# Substitutions in an antibody Fv modelled against a TusA-related sulfurtransferase

Target, a TusA-related sulfurtransferase from Bacillota (possibly one domain of the protein): MNQNIKIARTLDLQGEACPYPPIYTIEELNDMEPGEVLEVIVDHPPSLTNVPEEVVRNGHTVLGEPVRNGAVFHLYFQVAEK

Starting Fv, heavy and light variable domains: VH: EVQLVESGGGLVQPGGSLRLSCAASGFDFGHPSVHWVRQSPGKGLEWVARILISIGITRYADSVKGRFTISADTSKNTAYLQMNSLRAEDTAIYYCSRIVDPYSRYLAYWGQGTLVTVSS VL: DIQMTQSPILLSASVGDRVTITCRASQDVGDKLAWYQQRTNGSPRLLIYSASSLYSGVPSRFSGSRSGTDFTLTISSLQPEDIADYYCQQYLRSPRTFGAGTKVEIK

Computed backbone of the complex, before any changes:
Amino acid sequence: MNQNIKIARTLDLQGEACPYPPIYTIEELNDMEPGEVLEVIVDHPPSLTNVPEEVVRNGHTVLGEPVRNGAVFHLYFQVAEK
Amino acid sequence: EVQLVESGGGLVQPGGSLRLSCAASGFDFGHPSVHWVRQSPGKGLEWVARILISIGITRYADSVKGRFTISADTSKNTAYLQMNSLRAEDTAIYYCSRIVDPYSRYLAYWGQGTLVTVSS
Amino acid sequence: DIQMTQSPILLSASVGDRVTITCRASQDVGDKLAWYQQRTNGSPRLLIYSASSLYSGVPSRFSGSRSGTDFTLTISSLQPEDIADYYCQQYLRSPRTFGAGTKVEIK
């Protein structure tokens, strides 16, 4: 993860399981400005696959690989340009 | 059977308050979201607010931000819209609405609406 | 906010006519466009989602299409029960926004 990227919002999805982590992630991304970065925190292993897949399906960008922090993972997504 | 029933509308003076209720049945109320949409002769259909129920994250239209509060009580399967500092332009039929399935983002289920009239 | 410009405001047609309502988005909304019908004293009823997909229980005479930011609702053969107001709505970006509506009546 590029250390100089500004995080516009953080969405804490710990405790959330299929199918809601992708759904909530898209709701936040589509409420943000193009180019802004959303950090998403997950602790449900299928979310490591399902959330990025839904983000791409909705035209947004996955930034790098998930970053592990103890028992949770941090995901980074960039809102699609106009 | 999915049902949404709005209540709590009525006549109120400018500056007053009302709380609208949206009683829900026939689906998992704890996910994903409930929306309020209003309809008036002057502005037509206007999205007002939504809540992501299980995580409590809310969003508001600029026209109501700071005056309206959306909330949900999962033990009662009910969403609420607390409306404060009401203005004449808030006069409308208020609908609650939700999406059809977890991945769909279009509003498919709508209640019958409840009329709010803000008048001196 | 994404402005949805809907035309015509009023449409008068005969039973059996093909009618077309258009909606233009001020920005790209992809296919995240829905069409609603609202009869007198009724709530909005979803007809079309994802620009062109027919919602369950909606008669097949209704169809939707997209060309860039221009969207079209078509009723292939207007029926008396189709007298209603029709609205487009984008649901890509917050806030969700609606067109001003098209009143369809029988002449």
């Amino acid at each position: 993860m590029n250390q100089n990227i500004k995080i516009a919002r953080t969405l804490d999805l710990q405790g959330e399981a299929c199918p809601y982590p992708p759904i909530y992630t898209i709701e936040e991304l589509n409420d943000m400005e193009p180019g802004e970065v959303l950090e998403v925190i997950v602790d449900h292993p299928p979310s490591l696959t399902n959330v990025p897949e839904e983000v791409v399906r909705n035209g947004h960008t996955v930034l790098g690989e998930p970053v592990r922090n103890g028992a949770v993972f941090h995901l980074y997504f960039q809102v699609a340009e106009k | 059977e999915v049902q949404l029933v709005e209540s709590g509308g009525g006549l109120v003076q400018p500056g007053g308050s009302l709380r609208l209720s949206c009683a829900a049945s026939g689906f998992d109320f704890g996910h994903p979201s409930v929306h309020w949409v209003r309809q008036s002769p002057g502005k037509g259909l206007e999205w007002v607010a939504r809540i992501l129920i299980s995580i409590g994250i809310t969003r508001y239209a600029d026209s109501v931000k700071g005056r309206f509060t959306i909330s949900a009580d999962t033990s009662k399967n009910t969403a609420y819209l607390q409306m404060n500092s009401l203005r004449a332009e808030d006069t409308a039929i208020y609908y609650c609405s939700r999406i059809v399935d977890p991945y769909s983002r279009y509003l498919a289920y709508w209640g019958q609406g409840t009329l709010v009239t803000v008048s001196s | 906010d994404i402005q949805m410009t809907q035309s015509p405001i009023l449409l008068s047609a005969s039973v059996g006519d093909r009618v077309t309502i258009t909606c233009r988005a001020s920005q790209d909304v992809g296919d995240k466009l829905a069409w609603y019908q609202q009869r007198t004293n009724g709530s909005p009823r979803l007809l079309i989602y994802s620009a062109s997909s027919l919602y369950s229980g909606v008669p097949s005479r209704f169809s939707g299409s997209r060309s860039g930011t221009d969207f079209t609702l078509t009723i292939s053969s207007l029926q008396p029960e189709d007298i209603a107001d029709y609205y487009c709505q984008q649901y890509l970006r917050s806030p969700r926004t609606f067109g001003a509506g098209t009143k369809v009546e029988i002449k």

The site centred on a helical stretch of the target, where Tyr20, Ile23 and Tyr24 offered surfaces for packing and Glu27, Glu28 and Asp31 formed an acidic patch. The heavy chain covered the tyrosines and hydrogen-bonded to the target's nearby Glu16, arginines from both chains met the acids, and light CDR-L3 lay against the target's Asn30 and Asp31.

All structures and outcomes here were computed, so they are predictions of binding and not measurements. Each mutant was compared with the parent sequence, meaning the best design up to that point. Numbering is sequential along each chain, and antibody residues are labelled heavy or light to distinguish them from the target's.

## Heavy P32L + heavy R50N + light S94L

Heavy Pro32 in CDR-H1 rested on Tyr20, and heavy Arg50 in CDR-H2 formed salt bridges with Glu27 and Glu28. Light Ser94 in CDR-L3 hydrogen-bonded to Asp31 and, through its backbone, to Asn30.

The predicted effect was strongly negative, and the mutant could not be placed reliably on the target. Asparagine lacks arginine's charge and leucine lacks serine's hydroxyl, so the acidic patch probably lost two partners at once.

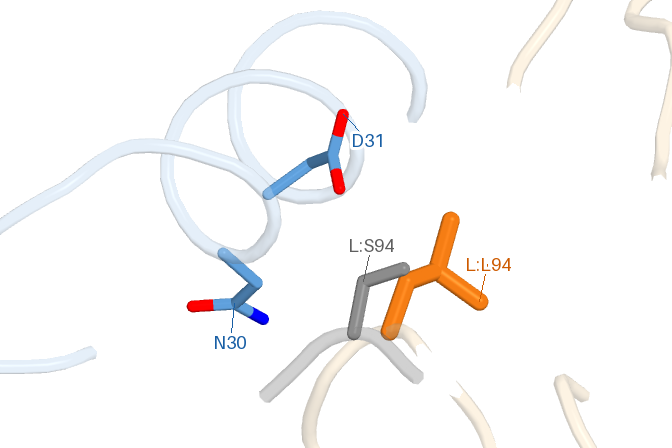
Light S94L beside the target's Asn30 and Asp31, with the old side chain in gray, the new one in orange and target residues in blue. The close-ups each come from a single predicted structure, whose polar contacts are dashed; some don't hold up in repeat predictions, and the text doesn't count them.

## Heavy Y103R + light Y91D + light S94T

Heavy Tyr103 in CDR-H3 lay against Pro19, Pro22, Ile23 and Glu54. In CDR-L3, light Tyr91 had no lasting contact, while light Ser94 held Asn30 and Asp31.

The calculation favored this mutant, and all three substitutions entered the parent sequence. Light Asp91 made a backbone hydrogen bond to Asn30. Light Thr94 kept the backbone bond to Asn30 and the packing on Asp31, though not the hydrogen bond to Asp31. Heavy Arg103 found no steady partner, but heavy Pro32 now reached Ile23. A better grip on Asn30 may have helped, although no single substitution could be credited.

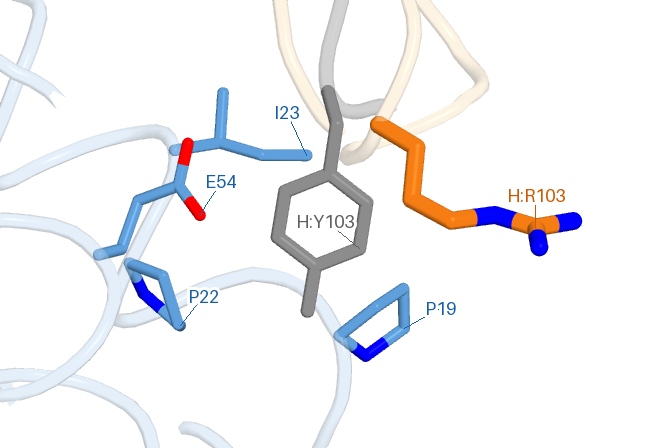
Heavy Y103R with the target's Pro19, Pro22, Ile23 and Glu54.

## Heavy P32L + heavy I57E

Heavy Pro32 now touched Tyr20 and Ile23 and made a backbone hydrogen bond to Tyr24. Heavy Ile57 in CDR-H2 grazed Leu11 and Glu28.

This pair was predicted to be highly deleterious, and no trustworthy complex emerged. A glutamate near Glu28 would be expected to repel it, and losing the proline ring may also have loosened CDR-H1.

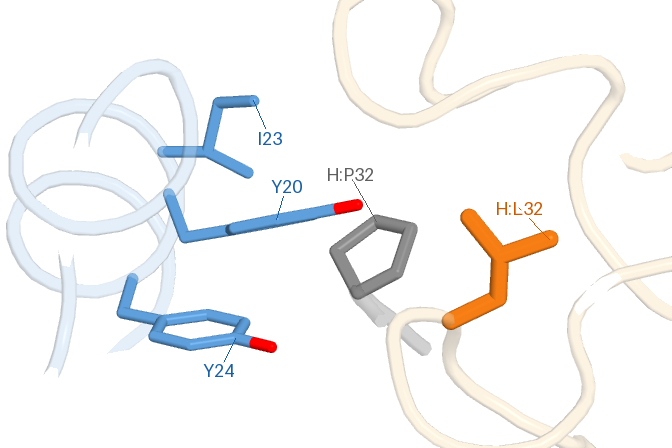
Heavy P32L with the target's Tyr20, Ile23 and Tyr24.

## Heavy L52R + heavy S104I + light R93K

Heavy Leu52 in CDR-H2 sat against Tyr24 and Glu27, while heavy Ser104 in CDR-H3 made no regular contact. Light Arg93 in CDR-L3 only brushed Asn30, His60, Val79, Ala80 and Lys82.

The mutant was disfavored by the calculation. Heavy Arg52 kept the packing and added a salt bridge to Glu27, but the pose shifted and heavy Arg50 lost its bridges to both glutamates. Heavy Ile104 stayed off the target, and light Lys93 hardly reached it. In this setting, the new ion pair seemed to come at the cost of existing ones.

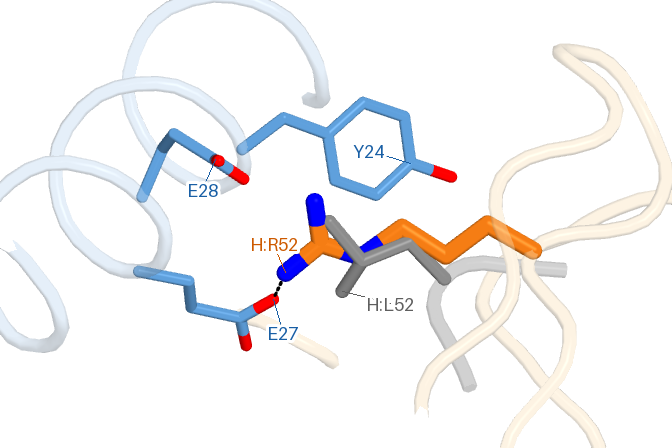
Heavy L52R with the target's Tyr24, Glu27 and Glu28.

## Heavy P32L + heavy P102V

Both prolines touched Ile23. Heavy Pro32 also met Tyr20 and Tyr24, and heavy Pro102 in CDR-H3 met Pro19.

The predicted effect was negative. Heavy Val102 packed against Tyr20 and Ile23, but heavy Leu32 had no stable contact. The bonds from heavy Arg50 to Glu28 and from heavy Ser54 to Glu16 disappeared as well. Proline restricts the backbone, so replacing two may have disturbed loop shapes that positioned other residues.

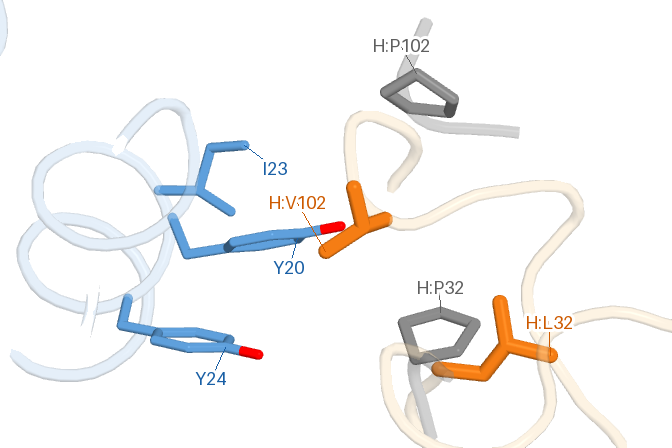
Heavy P102V and heavy P32L with the target's Tyr20, Ile23 and Tyr24, the old binder overlaid on the new pose.

## Heavy P32R + heavy R50A

Heavy Pro32 contacted Tyr20, Ile23 and Tyr24. Heavy Arg50 bridged to Glu27 and Glu28 and also hydrogen-bonded to the Glu27 backbone.

These substitutions were predicted to be deleterious. Neither new residue engaged the target, and the Fv moved, giving up the bond from heavy Ser54 to Glu16 while gaining a bridge from light Arg93 to Glu33. Adding an arginine elsewhere apparently did not compensate for removing one that faced the acids.

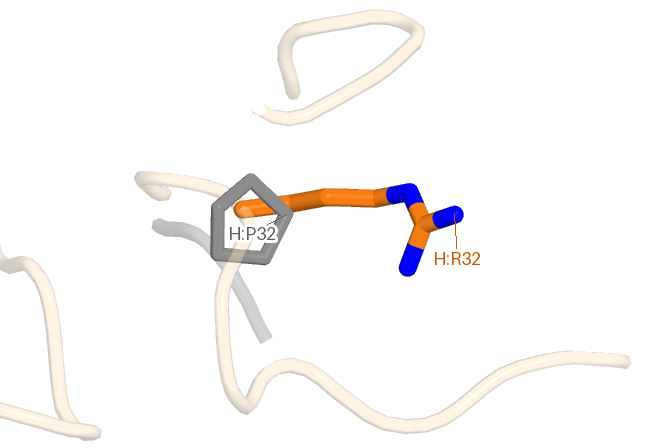
Heavy P32R, with the old binder overlaid on the new pose and no target residue near enough to draw.

## Heavy H35Q + heavy L52I + light R93L

Heavy His35 in CDR-H1 just reached Glu27, heavy Leu52 covered Tyr24 and Glu27, and light Arg93 skimmed Asn30 and the surface around Lys82.

The calculation disfavored the combination. Light Leu93 settled on Asn30, but heavy Gln35 made no steady contact, heavy Ile52 retained only Tyr24, and heavy Arg50 let go of Glu28. The extra nonpolar contact probably did not make up for a looser hold on the glutamates.

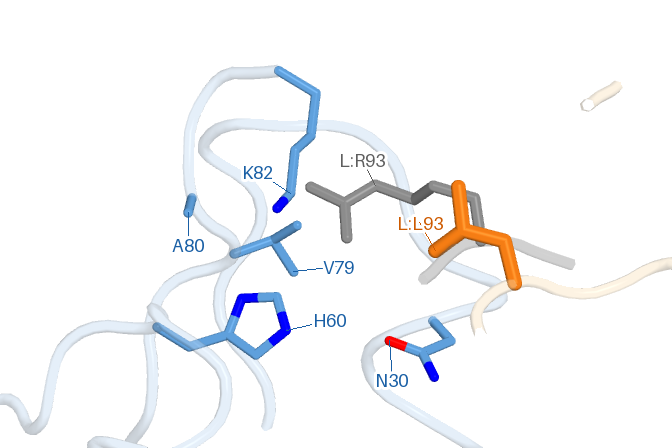
Light R93L with the target's Asn30, His60, Val79, Ala80 and Lys82.

## Heavy I53K + heavy R105E

Heavy Ile53 in CDR-H2 had marginal contact with Tyr24, and heavy Arg105 in CDR-H3 lay along Ile23 and Ile26.

Here the predicted effect was sharply negative, with no dependable binding arrangement. Reversing the charge at heavy 105 would put an acid near Glu27 and Glu54. Repulsion is a plausible cause, though the lysine may have contributed.

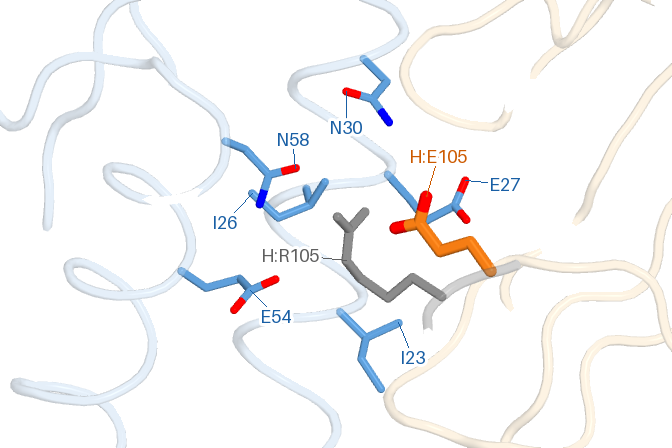
Heavy R105E with the target's Ile23, Ile26, Glu27, Asn30, Glu54 and Asn58.

## Heavy D28S + heavy I53L + heavy I55T

Heavy Asp28 in CDR-H1 and heavy Ile53 lightly touched Tyr20 and Tyr24, respectively. Heavy Ile55 in CDR-H2 nestled against Leu13, Glu16 and Tyr24.

The mutant was heavily disfavored by the calculation, and its position on the target was uncertain. Threonine is smaller and more polar than isoleucine and may have filled that site poorly, but the contacts did not establish why the loss was so large.

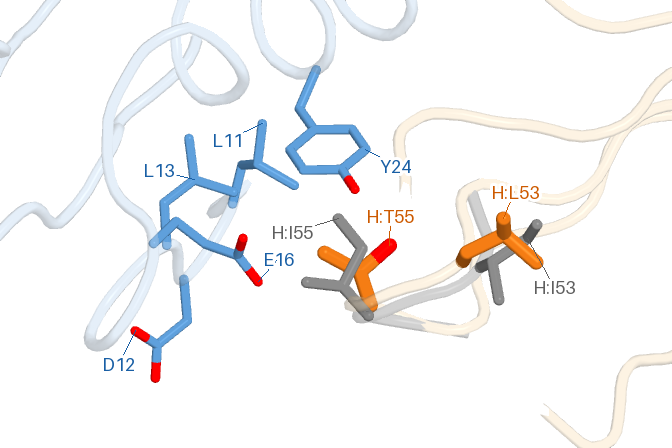
Heavy I55T and heavy I53L with the target's Leu11, Asp12, Leu13, Glu16 and Tyr24.

## Light R93Y + light T94D

Light Arg93 made only glancing contacts, including with Asn30 and Lys82. Light Thr94 bonded to the Asn30 backbone and leaned on Asp31.

The pair had a negative predicted effect. Light Tyr93 packed against Lys82, while light Asp94 lost the threonine's contacts and ended up close to Glu27. Heavy Arg50 also lost its bridge to Glu28. Trading a positive charge for a negative one probably suited this acidic surface badly.

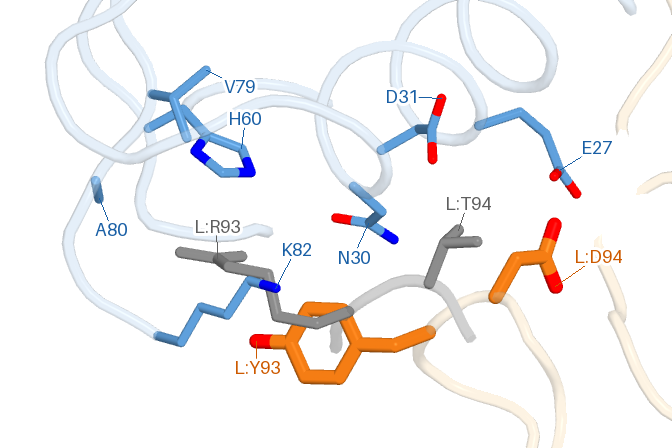
Light R93Y and light T94D with the target's Glu27, Asn30, Asp31, His60, Val79, Ala80 and Lys82.

## Heavy L52R + light K32D + light R96Y

Heavy Leu52 packed against Tyr24 and Glu27, light Lys32 in CDR-L1 touched Asn58, and light Arg96 in CDR-L3 formed a salt bridge with Glu27.

This mutant was predicted to be beneficial and became the parent sequence. Heavy Arg52 lay on Tyr24 and bridged to Glu27, which light Tyr96 now only grazed, and light Asp32 had no steady contact. The pose shifted, bringing heavy Ile57 onto Leu11, heavy Pro102 onto Tyr20 and heavy Arg103 onto Ile23. Heavy Pro32 lost its packing, and heavy His31 lost its bond to Glu16.

L52R had been part of a disfavored mutant when light Arg96 was still present. Removing that arginine may have relieved crowding of positive charges around Glu27, although the two mutants differed in other ways too.

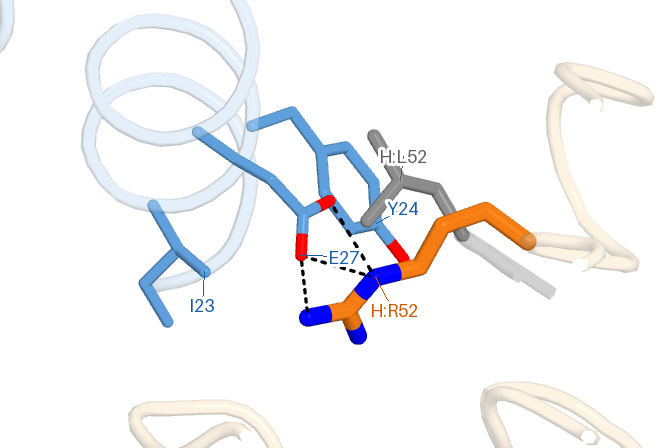
Heavy L52R with the target's Ile23, Tyr24 and Glu27.

## Light R93G + light T94S + light Y96S

In the new parent sequence, light Arg93 bonded to the Asn30 backbone, packed against Asp31 and bridged to Glu33. Light Thr94 hydrogen-bonded to Asp31, and light Tyr96 sat at the edge of Glu27.

The calculation disfavored these smaller residues. None held on to the target, and light Leu92 slipped off Asn30. The heavy chain gained some contacts, but apparently not enough to offset the disengagement of CDR-L3.

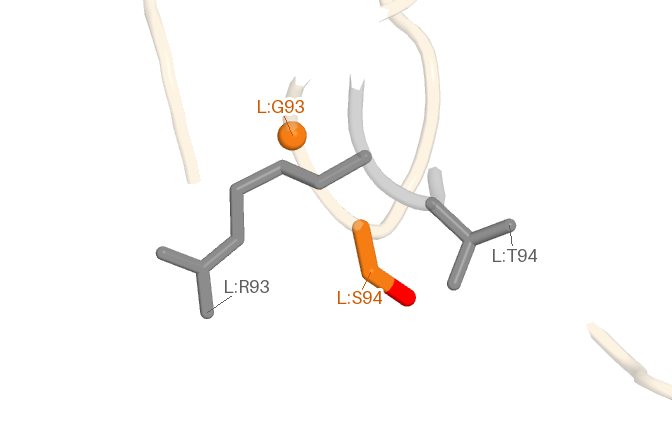
Light R93G and light T94S, with the old binder overlaid on the new pose and no target residue near enough to draw.

## Heavy R52V + heavy I57F + heavy R105N

Heavy Arg52 engaged Tyr24 and Glu27, heavy Ile57 touched Leu11, and heavy Arg105 lay just within reach of Glu27 and Asn30.

The substitutions were predicted to be strongly deleterious, yielding no convincing docked structure. Two positive charges near Glu27 were removed from a design that already lacked light Arg96, which likely left the acid short of partners. The bulkier phenylalanine may also have fitted poorly.

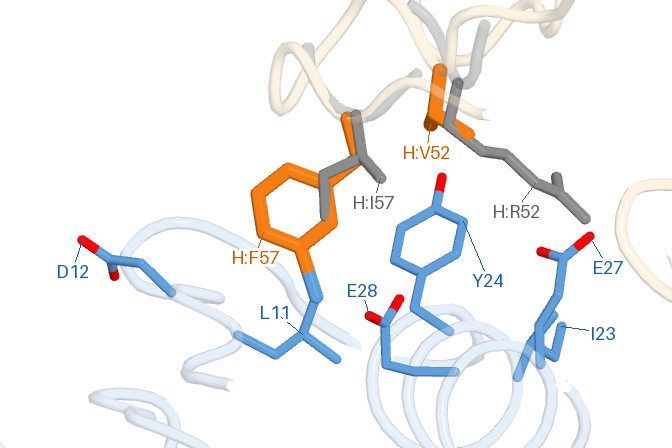
Heavy R52V and heavy I57F with the target's Leu11, Asp12, Ile23, Tyr24, Glu27 and Glu28.

## Heavy I55T + heavy R103H

Heavy Ile55 fitted against Leu13, Glu16 and Tyr24, and heavy Arg103 rested on Ile23.

The predicted effect was negative. Heavy His103 kept Ile23 and added Pro19, while heavy Thr55 kept Glu16 and Tyr24 but no longer reached Leu13. Both mutants containing I55T were disfavored, which suggested a preference for the larger hydrophobic side chain, although it was never changed alone.

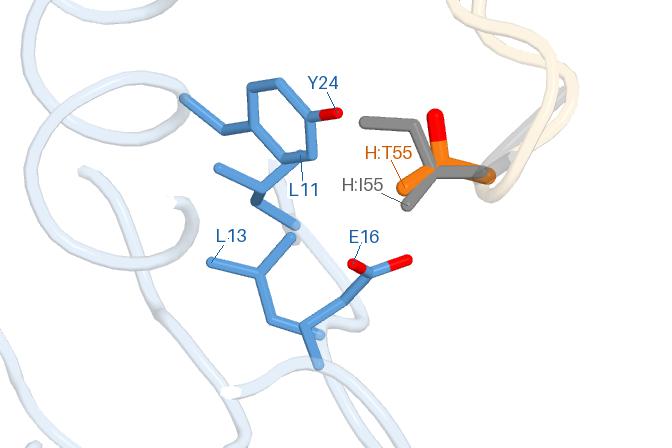
Heavy I55T with the target's Leu11, Leu13, Glu16 and Tyr24.

## Heavy P32Q + heavy Y106A

Neither heavy Pro32 nor heavy Tyr106 in CDR-H3 made lasting contact with the target in this parent sequence.

The calculation favored the pair, and both substitutions were kept. The new side chains also stayed off the target, yet heavy His31 regained its hydrogen bond to Glu16, and heavy Arg105 packed against Glu27 and bridged to it. The benefit was probably indirect, arising from adjustments in the loops. The earlier replacements of heavy Pro32, all in disfavored mutants, had been made while it still touched the target.

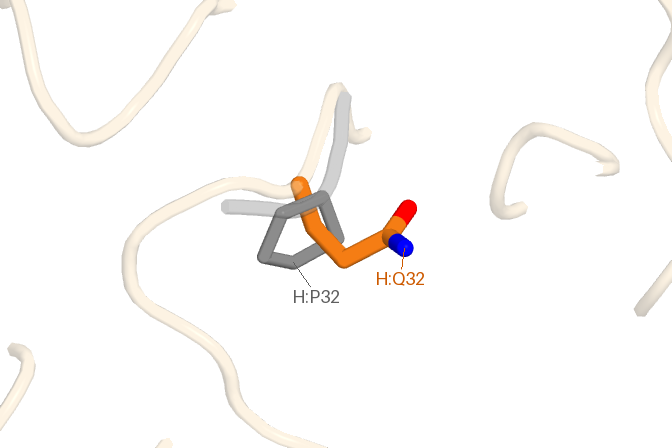
Heavy P32Q, with no target residue near enough to draw.

## The resulting design and the target's preferences

The best design overall: VH: EVQLVESGGGLVQPGGSLRLSCAASGFDFGHQSVHWVRQSPGKGLEWVARIRISIGITRYADSVKGRFTISADTSKNTAYLQMNSLRAEDTAIYYCSRIVDPRSRALAYWGQGTLVTVSS VL: DIQMTQSPILLSASVGDRVTITCRASQDVGDDLAWYQQRTNGSPRLLIYSASSLYSGVPSRFSGSRSGTDFTLTISSLQPEDIADYYCQQDLRTPYTFGAGTKVEIK

It carried heavy P32Q + L52R + Y103R + Y106A and light K32D + Y91D + S94T + R96Y. The calculation favored it over the starting Fv by a large margin, and its interface was modelled with confidence.

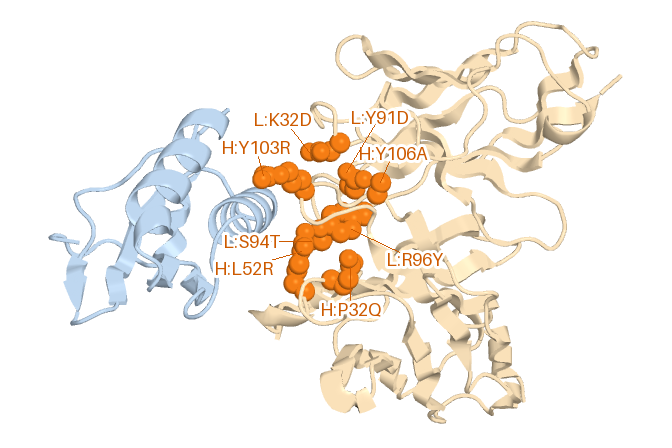
The whole final complex, with the target in pale blue, the binder in pale orange and side chains that differ from the start as orange spheres.

The predictions favor well-placed positive charge against this target's acids. Heavy Arg50, Arg52 and Arg105 converged on Glu27, heavy Arg59 paired with Glu28 and Asp31 despite lying near the target's Arg9, and light Arg93 reached Glu33. Placement seemed to matter more than total charge, since heavy Arg52 was retained only in a mutant that also gave up light Arg96.

Around those charges, the predictions favor hydrophobic packing, with heavy Ile55 on Leu13 and Tyr24, heavy Ile57 on Leu11, heavy Pro102 on Tyr20 and light Leu92 on Asn30. The long side chain of heavy Arg103 covered Ile23. Hydrogen bonds completed the interface, from heavy His31 and Ser54 to Glu16 and from the small, hydroxyl-bearing light Thr94 to Asp31.

The calculation disfavored mutants that put acids at heavy 57, heavy 105 or light 94, stripped arginine from heavy 50 or heavy 105, placed threonine at heavy 55, or trimmed the contacting side chains of CDR-L3. Because every mutant combined substitutions, these are inferred preferences, and whether any of the designs really binds remains unknown.